# Editing a minibinder against a Pleistophoridae methyltransferase domain

The target is a methyltransferase small domain-containing protein from Pleistophoridae.

Target sequence: MALFYLPSEDTYTLLDTMRGEELKDKVIVEIGTGSATIINTFLRFNHCLATDINPHALRNAKCDAIQSNLLSNLRQTEIDVIIFNPPYLNEQVAQCEQKKPCEKCLEICSYAGGKDGSEVIWQFLKAVRTKEFYLLVIRLNKINVEHIPGYDVRVIRQRAILGETIYILHGVRKN

Starting binder: MKRRKIEIKRYLLRGGPLVLVLLRDENGNVVDTLLMRGARPRGMTDEEIRREARREFEEEEEER

A model of the two together, with the target as the first chain:
């Protein structure tokens, strides 16, 4: 398993979905860019930023890239859209030093979402304030879109895979 | 804090200028990021941008 998040079924599901959104003239941030497959597709018509907790993943981006744990190093003012494929597996989150994570911690951060795989997801949902977000979750995460505060959230894509279902959530800020 | 540096990157979008301001610690790691867009950064010098950004970075630190 690679140290950064490589293209996979979740990445391809998100990519397919995002291509259909036809984003133009936006300031777009991808959290956890990994291979940068998603964010690199928007460069032609948008201003893009990539973030990842793993500094090695930043080299994949063809735009400005910032090491960050979620939004910790990035103010959301003037960002139009956030795209996030989170660590969503039901595994304990990493406990290593945040500023200088070891190789093992970076690996764990790529997949471990905490209880129900939803702790990192909810950390994001409580912090996000941009006009729009696109968020990948899976059925295990038990995310009820009606319980997400501050946004009108819809499931815009659903893809069943063996033993799981991928959902792409689109949030549009109320007011 | 005291040895933190501000890096400025400028872009021109269809809606006007976009300025990306990076706050780096003494080791070069980005520890805060600010975007300025449209009329706000128009006509500002790099030193004016640094002063404005430094004020915002320092205000948020006090709230923490």
């Amino acid at each position: 398993m690679a140290l950064f998040y490589l293209p996979s079924e979740d990445t391809y599901t998100l990519l397919d979905t995002m291509r259909g959104e036809e984003l133009k003239d936006k300031v777009i941030v991808e959290i956890g860019t990994g291979s940068a497959t998603i964010i690199n597709t928007f460069l032609r018509f948008n201003h893009c930023l990539a973030t990842d907790i793993n500094p090695h993943a930043l080299r994949n981006a063809k735009c400005d890239a910032i090491q960050s744990n979620l939004l910790s190093n990035l103010r959301q003012t003037e960002i139009d859209v956030i795209i996030f494929n989170p660590p969503y597996l039901n595994e304990q989150v990493a406990q290593c030093e945040q500023k200088k994570p070891c190789e093992k911690c970076l690996e764990i951060c790529s997949y471990a979402g905490g209880k129900d795989g939803s702790e990192v997801i909810w950390q994001f949902l409580k912090a996000v304030r941009t006009k729009e977000f696109y968020l990948l979750v899976i059925r295990l995460n038990k995310i009820n879109v009606e319980h997400i505060p501050g946004y009108d959230v819809r499931v815009i894509r659903q893809r069943a895979i063996l033993g799981e279902t991928i959902y792409i959530l689109h949030g549009v800020r109320k007011n | 804090m005291k040895r933190r540096k501000i890096e400025i990157k400028r872009y021109l979008l269809r809606g006007g200028p976009l300025v990306l301001v990076l706050l780096r610690d003494e080791n070069g790691n980005v520890v805060d990021t600010l975007l300025m867009r449209g009329a706000r950064p128009r006509g500002m010098t790099d030193e004016e941008i640094r002063r404005e950004a430094r004020r915002e970075f320092e205000e948020e630190e006090e709230e923490r």

All structures and binding effects here, however plausible, are computed rather than measured.

## Design 1: p.Tyr11Phe + p.Glu56Tyr + p.Phe57Trp

If we introduce these edits, should we expect the binder to improve?

Prediction: No, expect a large decline.

The binder's Tyr11 normally meets target His47 and Asp64, while its helix residues Glu56 and Phe57 lie near target Arg75. The variant has no reliable modelled placement, and no single edit can be blamed. The starting binder remains the parent sequence, our best so far.

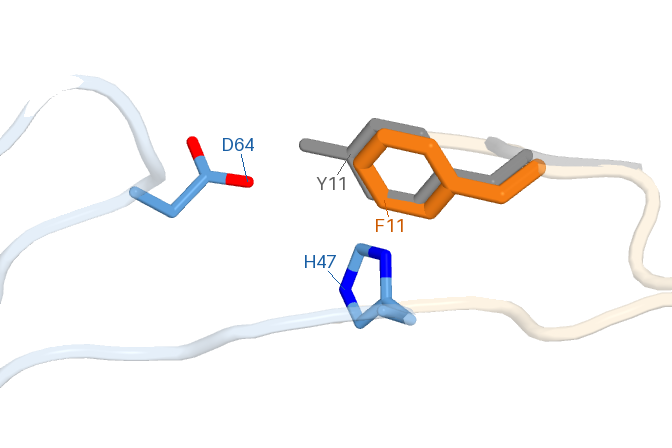
The p.Tyr11Phe edit beside His47 and Asp64, with the old side chain gray, the new orange and target residues blue. Here and below, any dashes link polar atoms that lie close in one sampled model; the text goes by what most predictions agree on, which may be fewer bonds.

## Design 2: p.Leu35Ser

What happens to binding when the binder carries p.Leu35Ser?

Prediction: Binding probably deteriorates sharply.

Leu35, on the binder's third strand, rests against target Glu78. With serine, the docking becomes uncertain, suggesting that this position needs nonpolar bulk.

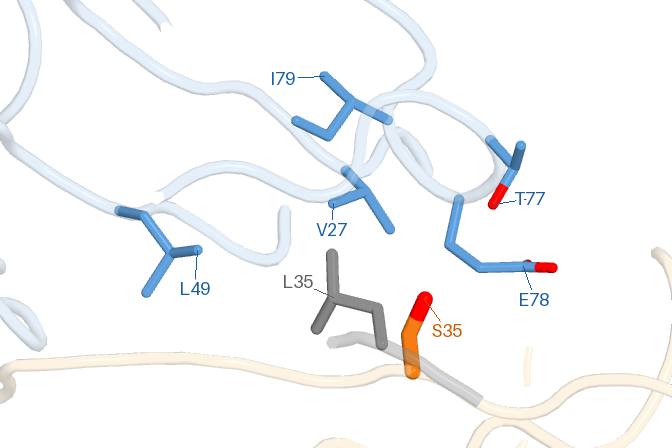
The p.Leu35Ser edit near target Val27, Leu49, Glu78 and Ile79.

## Design 3: p.Lys9Tyr + p.Leu20Arg + p.Phe57Asp

How does this combination look for binding?

Prediction: Very poor; binding deteriorates greatly.

The edits replace the binder's Lys9, which forms a salt bridge with target Asp64, Leu20, which leans on that aspartate, and Phe57, which meets target Arg75. No convincing complex emerges, and their effects cannot be separated.

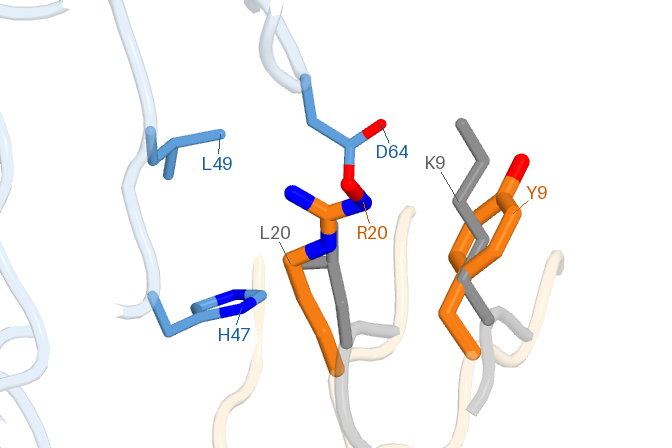
The p.Leu20Arg and p.Lys9Tyr edits near target His47, Leu49 and Asp64.

## Design 4: p.Lys9Ala

Is the p.Lys9Ala variant better, worse or the same as the parent sequence?

Prediction: Much worse.

Alanine on the binder's first strand cannot form lysine's salt bridge with target Asp64. Binder Thr33 also loses its backbone pairing with target Arg75, so the charge pair may steady the wider interface.

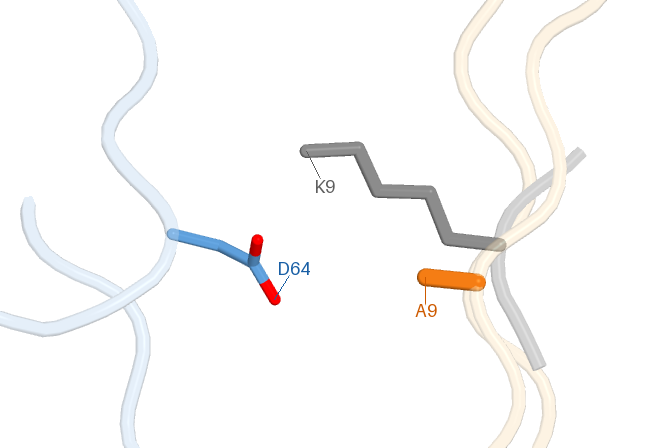
The p.Lys9Ala edit beside target Asp64.

## Design 5: p.Tyr11Phe

Would p.Tyr11Phe alone leave the binder binding any differently?

Prediction: Yes, more weakly.

Phenylalanine keeps the ring against target His47 but lacks the hydroxyl that hydrogen-bonds to target Asp64. Binder Thr33's backbone pairing is disturbed too. The hydroxyl appears to help position the binder.

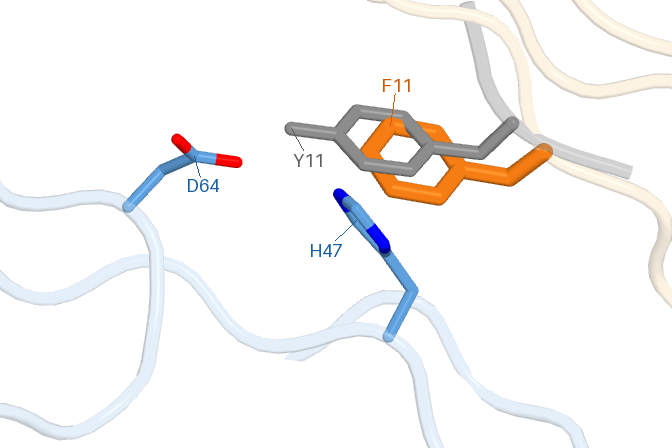
The p.Tyr11Phe edit beside target His47 and Asp64.

## Design 6: p.Arg37Lys

If we introduce p.Arg37Lys, should we expect an improvement?

Prediction: No, expect a decline.

Lysine on the third strand preserves the salt bridge with target Asp80 and still touches Glu78. It loses arginine's contact with target Val27 and hydrogen bond to the Glu78 backbone. Charge alone seems insufficient.

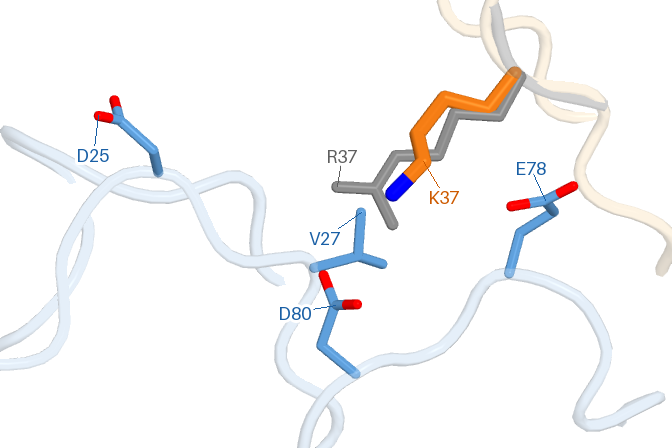
The p.Arg37Lys edit near target Val27, Glu78 and Asp80.

## Design 7: p.Arg37Asn

What happens to binding with p.Arg37Asn?

Prediction: Binding probably deteriorates.

Short, neutral asparagine only rests against target Glu78, giving up the Asp80 salt bridge as well. Both replacements suggest that arginine's reach and broad hydrogen-bonding tip suit this acidic patch.

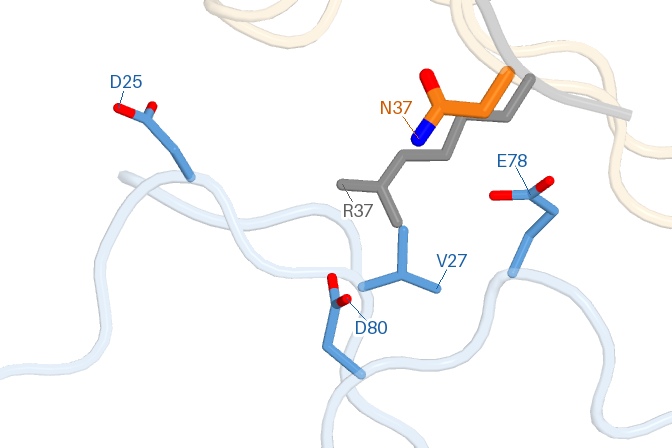
The p.Arg37Asn edit near target Val27, Glu78 and Asp80.

## Design 8: p.Val31Ile

How does p.Val31Ile look for binding?

Prediction: Unremarkable, with binding about unchanged.

Val31, on the third strand, only grazes target Asn73 and Lys99, and isoleucine just brushes Asn73. The extra carbon apparently finds little to do.

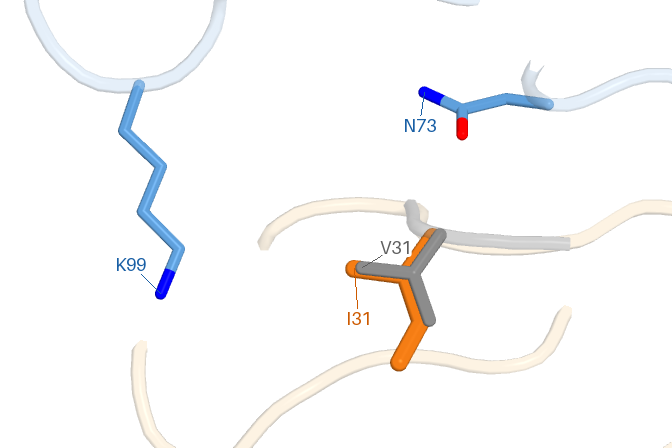
The p.Val31Ile edit near target Asn73 and Lys99.

## Design 9: p.Val31Leu

Is the p.Val31Leu variant better, worse or the same as the parent sequence?

Prediction: About the same.

A backbone hydrogen bond to target Asn73 appears without a clear benefit. This peripheral position seems indifferent among similar nonpolar side chains, and valine stays.

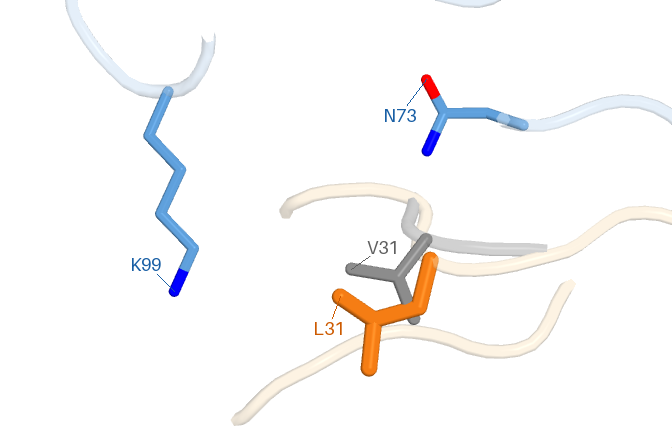
The p.Val31Leu edit near target Asn73 and Lys99.

## Design 10: p.Thr33Trp

Would p.Thr33Trp change how the binder binds?

Prediction: Yes, it binds far more weakly.

Thr33, on the third strand, nestles against target Ile66 and Leu74, pairs backbones with Asn73 and Arg75, and makes a further hydrogen bond to the Asn73 backbone. Tryptophan yields no dependable complex, probably because it overfills this close approach.

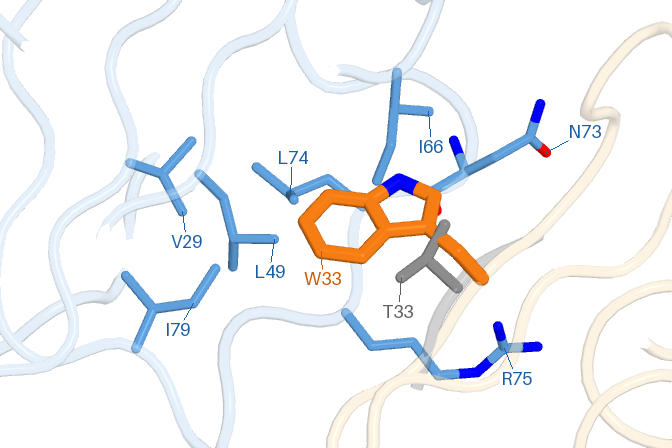
The p.Thr33Trp edit near target Ile66, Asn73, Leu74 and Arg75.

## Design 11: p.Tyr11His

If we introduce p.Tyr11His, should we expect an improvement?

Prediction: No, expect a decline.

Histidine keeps a hydrogen bond to target Asp64 but loses contact with target His47, the reverse of phenylalanine. Binder Thr33's contacts shift again. Tyrosine may be preferred because it does both jobs.

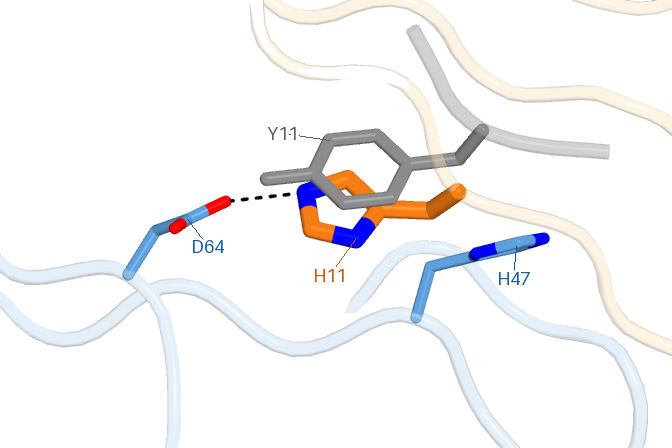
The p.Tyr11His edit beside target His47 and Asp64.

## Design 12: p.Gly15Ser

What happens to binding with p.Gly15Ser?

Prediction: Binding probably improves.

Neither residue makes lasting contact with the target from this binder loop, so contacts do not explain the gain. Serine might limit the loop's flexibility. The edit joins the parent sequence.

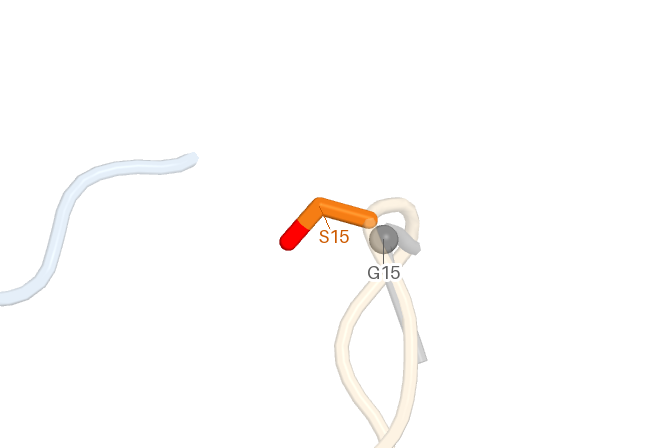
The p.Gly15Ser edit, with no target residue close enough to draw.

## Design 13: p.Leu13Met

How does p.Leu13Met look for binding?

Prediction: Promising; binding improves.

Leucine touches only target His47, whereas methionine also reaches Asp25, Lys26 and Val27. The binder's Arg14 and Ser15 now hydrogen-bond to target Asp25. The longer, flexible side chain seems to settle the loop onto the target, and it is carried forward.

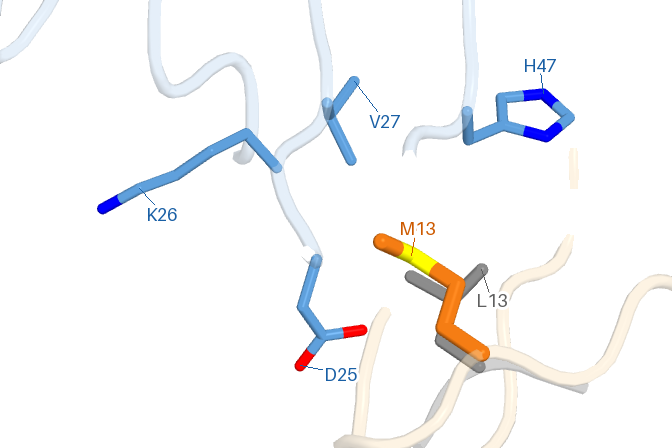
The p.Leu13Met edit beside target Asp25, Lys26, Val27 and His47.

## Design 14: p.Thr33Leu

Is the p.Thr33Leu variant better, worse or the same as the parent sequence?

Prediction: Worse.

Leucine touches target Leu49 and Ile66 but loses threonine's hydrogen bonds to Asn73. Binder Asp32 and Leu34 also stop resting against target Arg75. As with tryptophan, extra bulk probably disrupts the strand's fit.

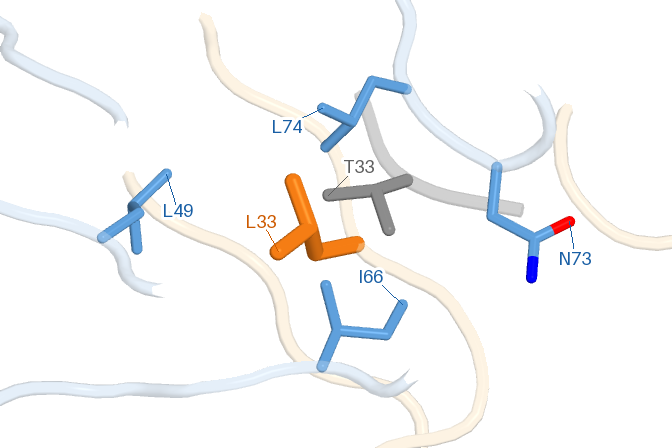
The p.Thr33Leu edit near target Leu49, Ile66, Asn73 and Leu74.

## Design 15: p.Phe57Glu

Would p.Phe57Glu leave the binder binding any differently?

Prediction: Yes, more weakly.

Glutamate could in principle pair with target Arg75, but it hardly reaches it, and binder Glu60 loses its contact there too. Phenylalanine's flat ring apparently offers the arginine a better surface.

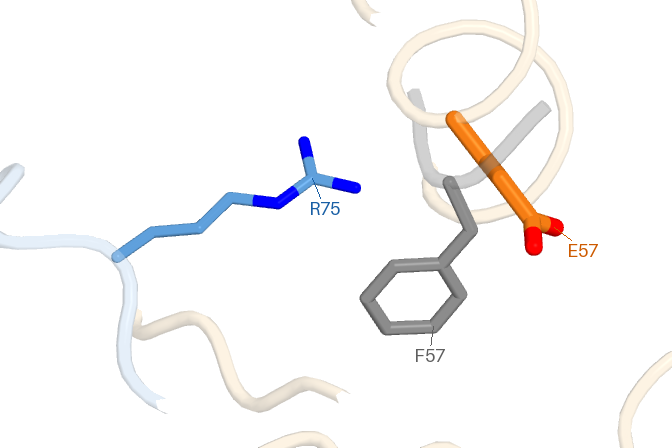
The p.Phe57Glu edit beside target Arg75.

## Design 16: p.Leu18Ser

If we introduce p.Leu18Ser, should we expect an improvement?

Prediction: No, expect no meaningful change.

Leu18, on the second strand, touches target Val27 and His47. Serine gives up Val27 but adds a hydrogen bond to His47, while binder Tyr11 switches its hydrogen bond from target Asp64 to the Asn46 backbone. Gains and losses may cancel, and leucine stays.

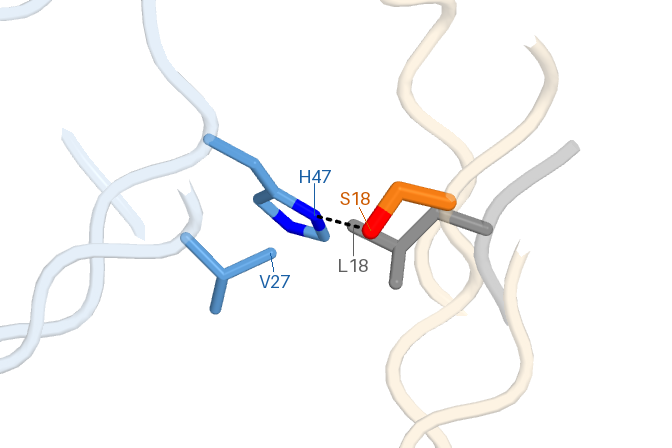
The p.Leu18Ser edit beside target Val27 and His47.

## Design 17: p.Asp32Trp

What happens to binding with p.Asp32Trp?

Prediction: Binding probably deteriorates.

Asp32, on the third strand, forms a salt bridge with target Arg75, which tryptophan only skims. Binder Glu56 takes over the charge pairing, but Phe57 and the Thr33 backbone lose their hold on the arginine. Aspartate may keep it in place for them.

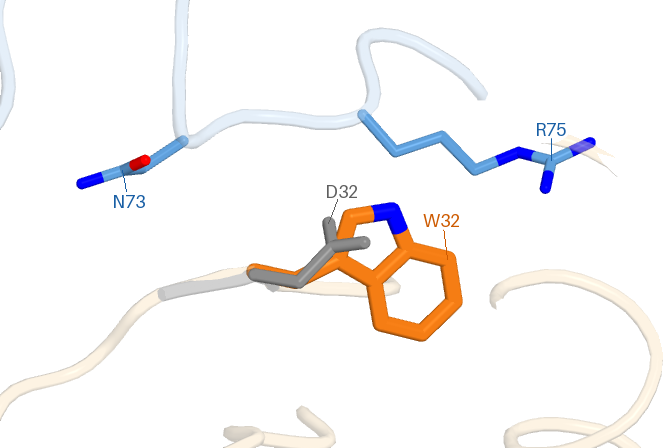
The p.Asp32Trp edit near target Asn73 and Arg75.

## Design 18: p.Arg4Tyr + p.Arg14Pro + p.Leu35Tyr

How does this combination look for binding?

Prediction: Promising; binding improves.

Binder position 4 stays clear of the target. In the loop, Pro14 rests against target Asp25, replacing arginine's backbone hydrogen bond. Tyr35 trades leucine's contact with target Glu78 for Val27, Ile79 and His47, and hydrogen-bonds to the histidine. That is a plausible source of the gain, but no edit is tested alone. All three join the parent sequence.

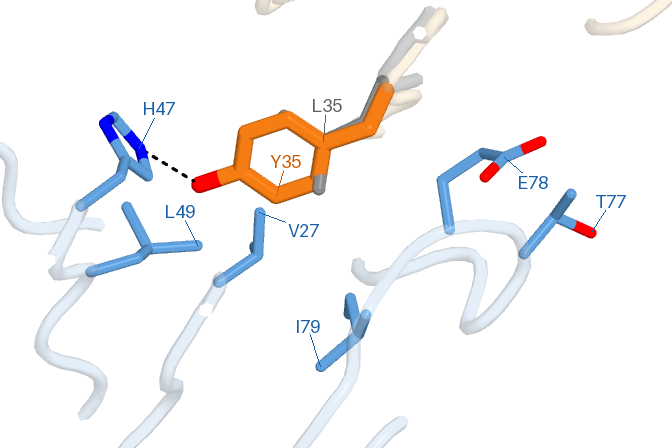
The p.Leu35Tyr edit near target Val27, His47, Glu78 and Ile79.

## Design 19: p.Tyr35Arg

Is the p.Tyr35Arg variant better, worse or the same as the parent sequence?

Prediction: Much worse.

With arginine replacing the ring that meets target Val27, His47 and Ile79, the binder finds no trustworthy position. A charge probably sits badly in this largely nonpolar spot. Together with the serine result, this points to a need for uncharged bulk.

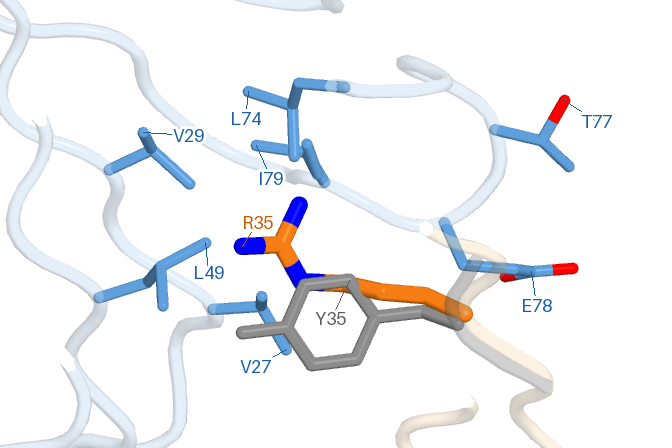
The p.Tyr35Arg variant laid onto the parent sequence's pose, near target Val27, Leu49, Leu74 and Ile79.

## What this target wants from a binder

The best overall is design 18, carrying p.Arg4Tyr + p.Leu13Met + p.Arg14Pro + p.Gly15Ser + p.Leu35Tyr. It is predicted to bind far better than the starting binder, with a confidently modelled interface.

Final binder: MKRYKIEIKRYLMPSGPLVLVLLRDENGNVVDTLYMRGARPRGMTDEEIRREARREFEEEEEER

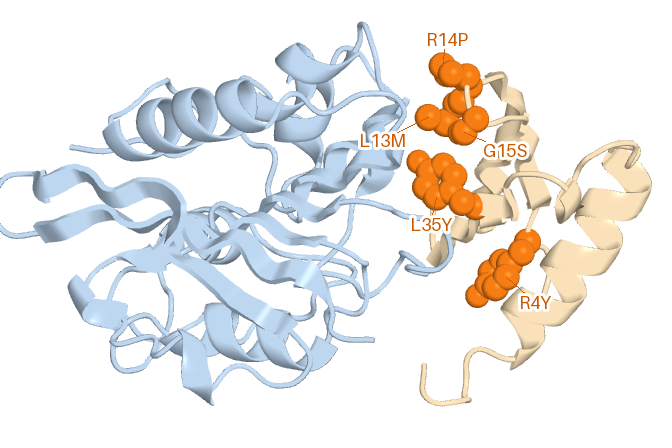
The final complex, with the target pale blue, the binder pale orange and side chains that differ from the start as orange spheres.

The predictions favor a binder whose third strand lies close along target Asn73 to Arg75. That calls for small, polar Thr33, with binder Asp32 supplying charge and Phe57 an aromatic surface for target Arg75. Further along, binder position 35 suits a large, uncharged residue such as tyrosine, and position 37 suits arginine facing target Glu78 and Asp80.

On the first strand, they favor positive Lys9 opposite target Asp64, and Tyr11 with both its ring and its hydroxyl. In the following loop, flexible Met13 spreads across target Asp25 to Val27 and His47, while Ser15 hydrogen-bonds to Asp25. Binder positions 18 and 31 tolerate the replacements tried.

The changes to avoid, on these predictions, are added bulk at binder position 33, serine or arginine at 35, glutamate at 57, and giving up Lys9, Tyr11, Asp32 or Arg37.